# Substitutions in a minibinder directed at an archaeal rubrerythrin family protein

A tyrosine on a target helix marked the site examined here, which also took in neighbouring helical surface and a cysteine-rich loop region. The target was a rubrerythrin family protein from Archaea, and the binder was a 69-residue helical minibinder.

Target sequence: MGKLEDLMLEGMLTELKATLLYAEAEKRATDEGYANVARMFKALSDAEKIHLNLFSRLYYGRDATEEDVENLKGKVGFNVGTTKENLNVCAEVEDETKQYIDAANTAIENGNPGAYVVFTQLAQVGESHANACRNALKHVEKEEDMQPEKIYVCPTCGYIQVGEPPYRCPVCDEPGKNFIKY

Starting design: DKELEEKRRKLREMLREIFEFAKEYYPHISESVVLRAFANLQEKSGVSKDEFKKVFRRAWREVMGDDNQ

The predicted pose of the binder on its target:
Amino acid sequence: MGKLEDLMLEGMLTELKATLLYAEAEKRATDEGYANVARMFKALSDAEKIHLNLFSRLYYGRDATEEDVENLKGKVGFNVGTTKENLNVCAEVEDETKQYIDAANTAIENGNPGAYVVFTQLAQVGESHANACRNALKHVEKEEDMQPEKIYVCPTCGYIQVGEPPYRCPVCDEPGKNFIKY
Amino acid sequence: DKELEEKRRKLREMLREIFEFAKEYYPHISESVVLRAFANLQEKSGVSKDEFKKVFRRAWREVMGDDNQ
């Protein structure tokens, strides 16, 4: 398997792991009484599924099926912590997005313009996820829920906005009116 | 100066391929957003920042069209 194919597969595994972790983090936040943080984790889980599908389009030429997801689940592992611990994990995934910049360079060296676009865009989206988690963490560190703000996710690239949606997605220019509300 | 012209030609061809992919998967993406995201490509292209922008904008118009003049 070539170096670029390995990076695309690793991208799928990383995003599936995040999808599953944040789904469990939603349940944990609900159980701990952090209803608004739970909504944010639901939004984050859905955003990471969008990323999984972007990598799946590169790797398979199509979106991931339920069978594809089930096969990939056997290759990922994660531990669900407390809400505070899960927010810290989310807040510290920036290194993965910076690794995507290096992968974008590899994509150009291998003549794969699709992989270049996806890696480049997801490096930017990851910052928005980390910022949302850092802001929520400030509240949870005080044993408080985050404010009951609206949460919006770009349906094309998974960019997350807490509060009013932008006029256009700053990552991919998707119109703000198309953002998914949580 | 043939060497510079060849670098610009290769860069333009690569950018056109990138933009064809982006057109399909990111239907609303703008030139300014993509130009910002592609800073690493400029360094690898071997052309100056100003030449990169010129070639980038040309390739963008050839593939995407530019509604925002």

All structures and binding outcomes were computed rather than measured. Each mutant was made from, and compared with, the best design so far. Residues belong to the binder unless marked as the target's.

## Helices 1 and 2 and their connecting loop

The K44R mutant, altered in helix 2, was predicted to be an equivalent binder. Neither it nor the starting design could be placed reliably on the target, so no contacts could be compared. The substitution was not retained.

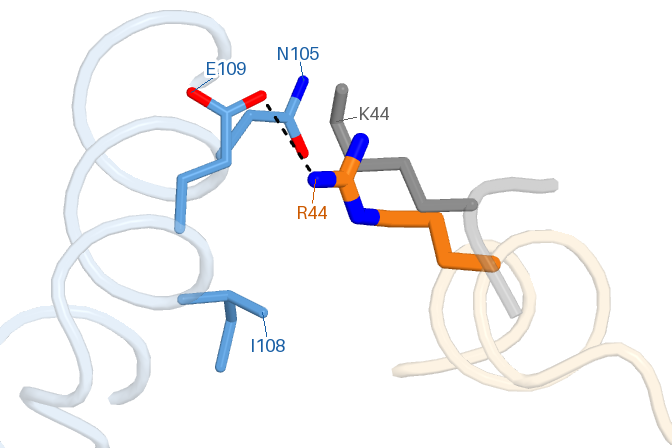
K44R, with the old side chain in gray, the new one in orange, and target N105, I108 and E109 in blue. In every panel, a dashed line is a polar contact in that particular model; a bond that most other predictions lack is treated as absent in the text.

Y26H and I29H in the loop, with V33I in helix 2, probably made a worse binder, according to the prediction. The binding mode remained unresolved, leaving the decline unexplained, although both histidines made the loop less hydrophobic. The starting design was kept.

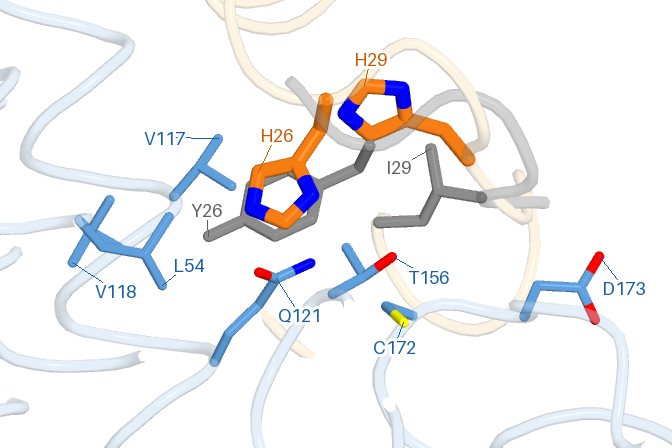
Y26H and I29H with target L54, V117, Q121, T156 and C172.

With H28F in the loop and A37V and L41D in helix 2, predicted binding stayed about the same. Again no dependable complex emerged, so the tie said little about whether a formed interface would tolerate these substitutions. None was carried forward.

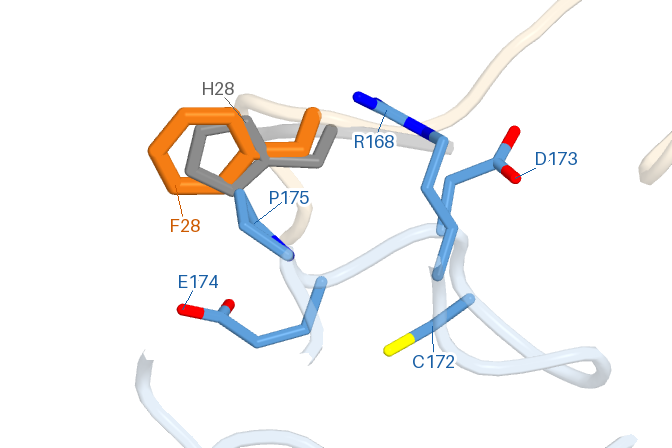
H28F with target R168, C172, D173, E174 and P175.

For Y25E, in helix 1, the computed verdict was an improved binder. The design now adopted a defined position, in which E25 formed a salt bridge with target R57. A carboxylate offers arginine a complementary charge that tyrosine lacks, and this pairing plausibly helped orient the binder. The mutant became the best design so far.

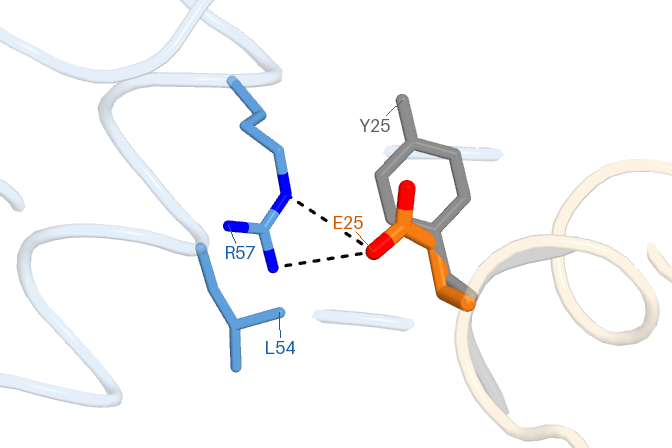
Y25E with target L54 and R57.

The loop substitution I29A was modelled as a probable loss in binding. I29 had rested against target C172, whereas the alanine mutant had no well-defined placement. A methyl group was presumably too short to support the loop there, and I29 was retained.

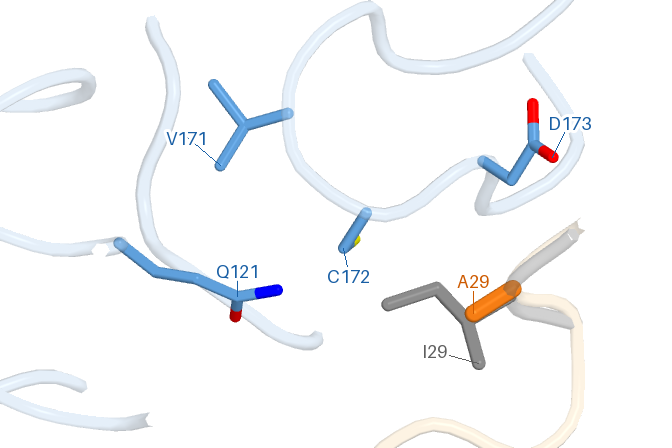
I29A with target Q121, V171, C172 and D173.

With L41S in helix 2, predicted binding deteriorated. L41 had made a hydrophobic contact with target I108, and with serine the whole arrangement became uncertain. A small polar side chain was probably a poor cover for the target isoleucine, and the substitution was discarded.

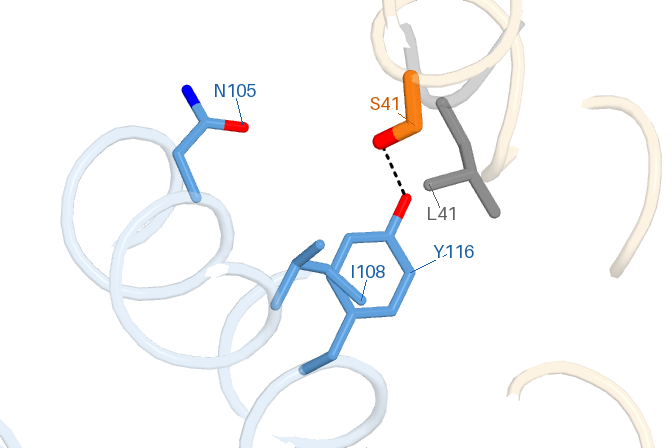
L41S with target N105, I108 and Y116.

## The target's central helix and cysteine-rich loops

The verdict on V33K and F38Q, both in helix 2, was a predicted improvement. V33 had simply touched target D173, whereas K33 formed a salt bridge with it and also lay against target P170 and V171. F38 had covered target Y116, V117 and T120, while Q38 kept only the tyrosine, to which it also hydrogen-bonded. Elsewhere, I29 gained a backbone-to-backbone hydrogen bond with target C172, and N40 lost its hydrogen bond to target Y116. The new charge pair was a plausible contributor, but neither substitution was tested alone. Both were carried forward.

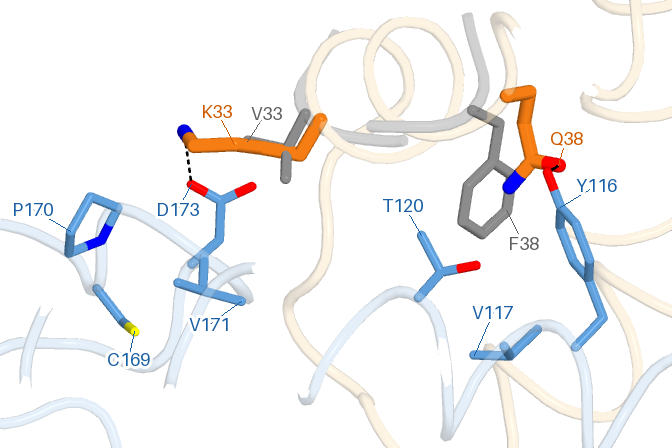
V33K and F38Q with target Y116, V117, T120, P170, V171 and D173.

Y26F, in the loop, probably gave a better binder in the model. F26 preserved the tyrosine's contacts with target V117, Q121 and T156 and added target L54, suggesting that the ring settled more easily on this partly nonpolar surface without its hydroxyl. E25 now packed against target R57 and L35 against target Y116, and the K33 backbone hydrogen-bonded to target Q121, although Q38 lost its hold on target Y116. F26 was adopted.

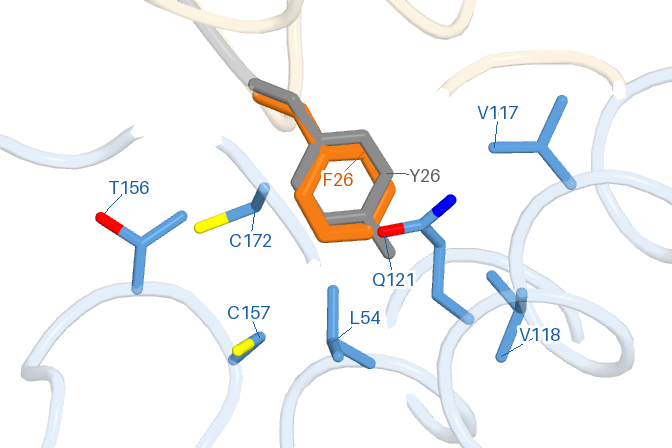
Y26F with target L54, V117, Q121, T156, C157 and C172.

With A37N in helix 2, predicted binding improved. Alanine had only grazed target Y116. Asparagine hydrogen-bonded to target N105 and, through its backbone, to target Y116, so the longer polar residue appeared to use partners that alanine had left unengaged. This mutant became the best design so far.

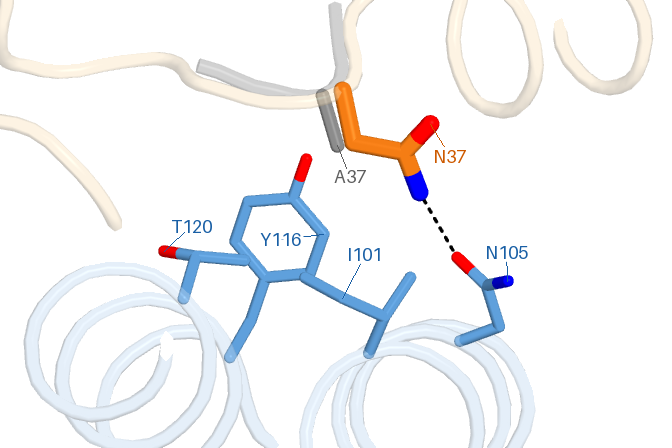
A37N with target I101, N105, Y116 and T120.

For the loop substitution I29M, the computed verdict was a severely impaired binder. Methionine kept both the packing and the backbone hydrogen bond with target C172 and also reached target Q121, while Q38 regained its interactions with target Y116. However, the K33 backbone bond to target Q121 disappeared, as did the contacts of L35 with target Y116 and R36 with target Q124. Helix 2 may have shifted, but these exchanges did not clearly account for so large a decline. The mutant was set aside.

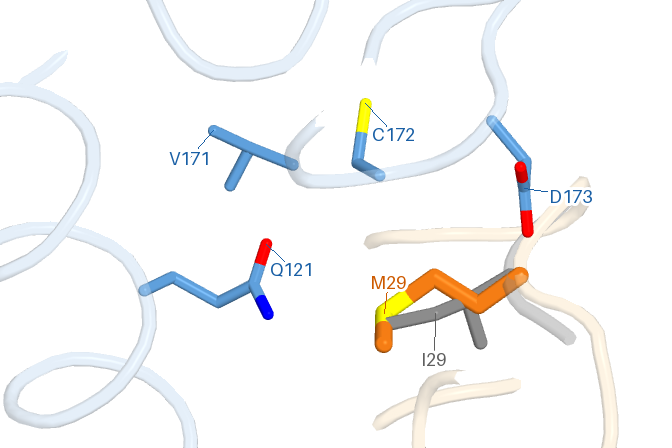
I29M with target Q121, V171, C172 and D173.

Combining I29M with F21V in helix 1 and Q38F in helix 2 gave a probable gain in modelled binding. The smaller V21 kept contact with target G114 and V117 but gave up target L58 and V118. M29 touched target Q121 and C172, without the backbone bond that I29 had made. Where Q38 had lacked a stable partner, F38 spread across target Y116, V117, T120 and Q121.

In addition, E25 reached target L54, F26 reached target C157, and K33 hydrogen-bonded to the backbone of target P170. The K33, L35 and R36 contacts lost with I29M alone were lost here too, so their absence did not by itself dictate the outcome. The accompanying substitutions may have accommodated methionine or outweighed its cost, but none could be credited individually. All three were carried forward.

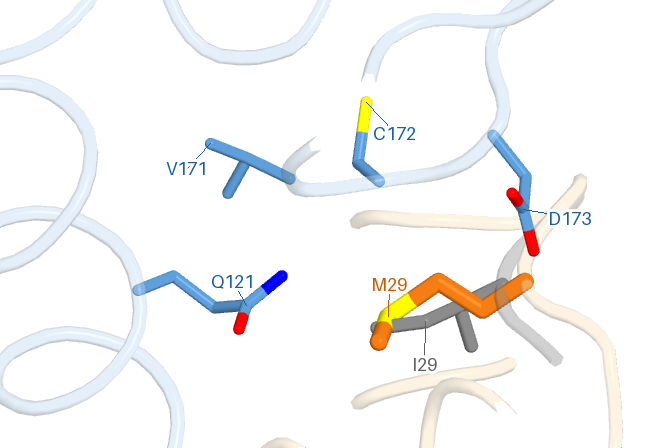
I29M in the triple mutant, with target Q121, V171, C172 and D173.

With M14L in helix 1, M29L in the loop and R58E in helix 3, predicted binding weakened. L14 kept the contact with target I108 and added target P113. L29 still touched target Q121 and C172 and recovered the backbone bond to the latter, while position 58 had no persistent target contact in either form. A22 gained target V117 and F26 gained target V118, but F26 lost target C157 and C172, and N37 lost a hydrogen bond that it had by then formed with target Q121. The F26 ring may have drifted away from the cysteines, although the responsible substitution could not be identified. None was kept.

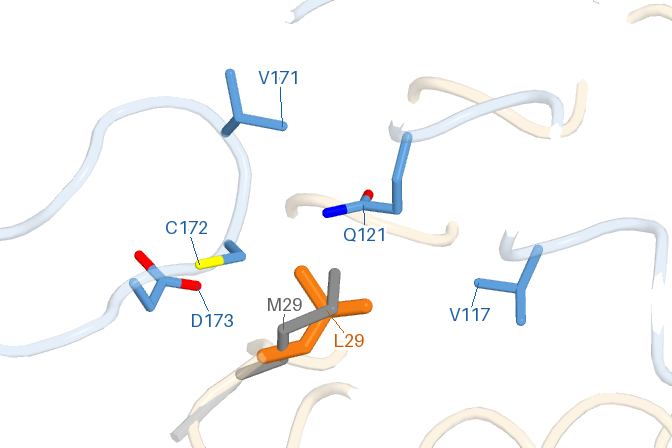
M29L with target V117, Q121, V171, C172 and D173.

## The charged borders of the site

The loop mutant H28A was predicted to be an equivalent binder. Histidine had lain along target D173, E174 and P175, whereas alanine reached only the aspartate. K33 also lost its salt bridge with target D173, and K44 exchanged target I108 for target N105. Neither the histidine ring nor that salt bridge therefore seemed essential in this background. H28 remained in place.

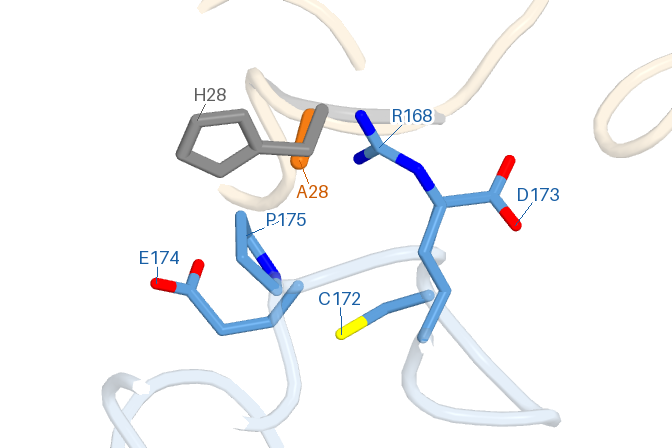
H28A with target R168, C172, D173, E174 and P175.

K33R, in helix 2, was probably a neutral change for computed binding. Arginine reproduced lysine's packing and salt bridge with target D173 and its hydrogen bond to the backbone of target P170, and added packing against that proline. Either long, positive side chain apparently served, and K33 was retained.

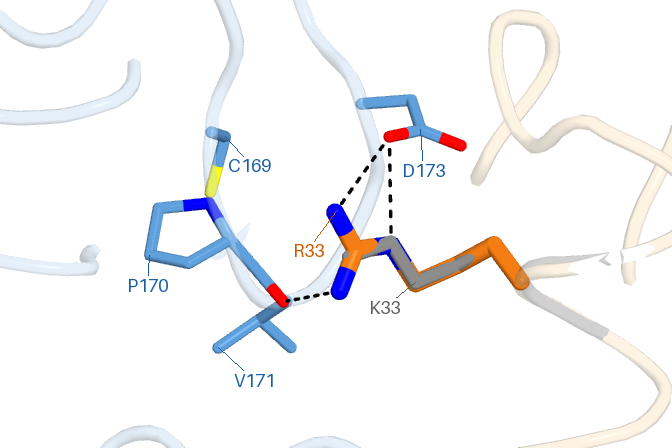
K33R with target C169, P170, V171 and D173.

With E17D and E25Y in helix 1 and F26L in the loop, predicted binding deteriorated sharply. Previously, E17 had touched target P113, E25 had contacted target L54 and paired with target R57, and F26 had spanned target L54, V117, Q121, T156, C157 and C172. The mutant could no longer be positioned with any certainty. Reversal of Y25E was a likely contributor, given that substitution's earlier effect, but shortening E17 or removing the F26 ring may also have mattered. All three were discarded.

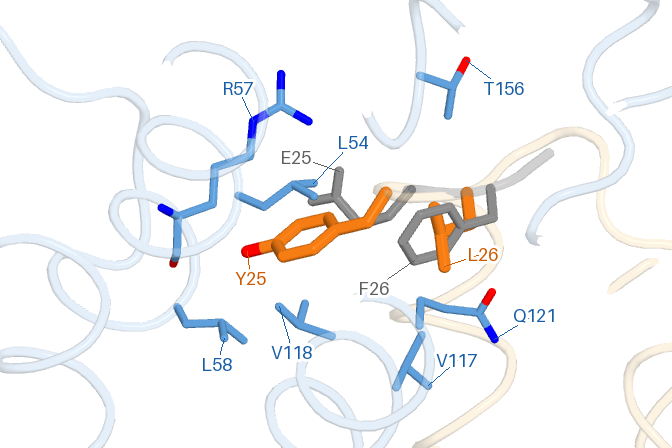
F26L and E25Y with target L54, R57, V117, Q121 and T156.

## The interface as a whole

The best design overall carried F21V, Y25E, Y26F, I29M, V33K and A37N, with position 38 returned to its original phenylalanine. It was predicted to bind far better than the starting design, through a confidently modelled interface.

Final design: DKELEEKRRKLREMLREIFEVAKEEFPHMSESKVLRNFANLQEKSGVSKDEFKKVFRRAWREVMGDDNQ

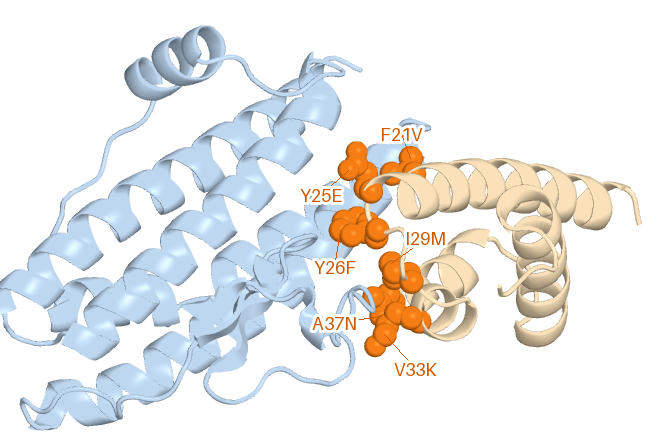
The final complex, with the target in pale blue, the binder in pale orange, and side chains that differ from the start as orange spheres.

The predictions favored glutamate at position 25 opposite target R57, phenylalanine at 26 between the target's helices and cysteines, and a hydrogen-bonding asparagine at 37, whose final partners were target Q121 and the backbone of target V171. Each was supported by a single substitution. They also favored sizeable hydrophobic side chains at 41, against target I108, and at 29, against target C172, although methionine at 29 was accepted only alongside V21 and F38.

In the final model, I18, V21 and F38 covered the target helix around its Y116 and V117. Lysine and arginine served about equally at 33, near target D173, and position 28 tolerated alanine. The predictions argued against alanine at 29, serine at 41 and a return to tyrosine at 25, and against assuming that a substitution would fare the same way alone and in combination.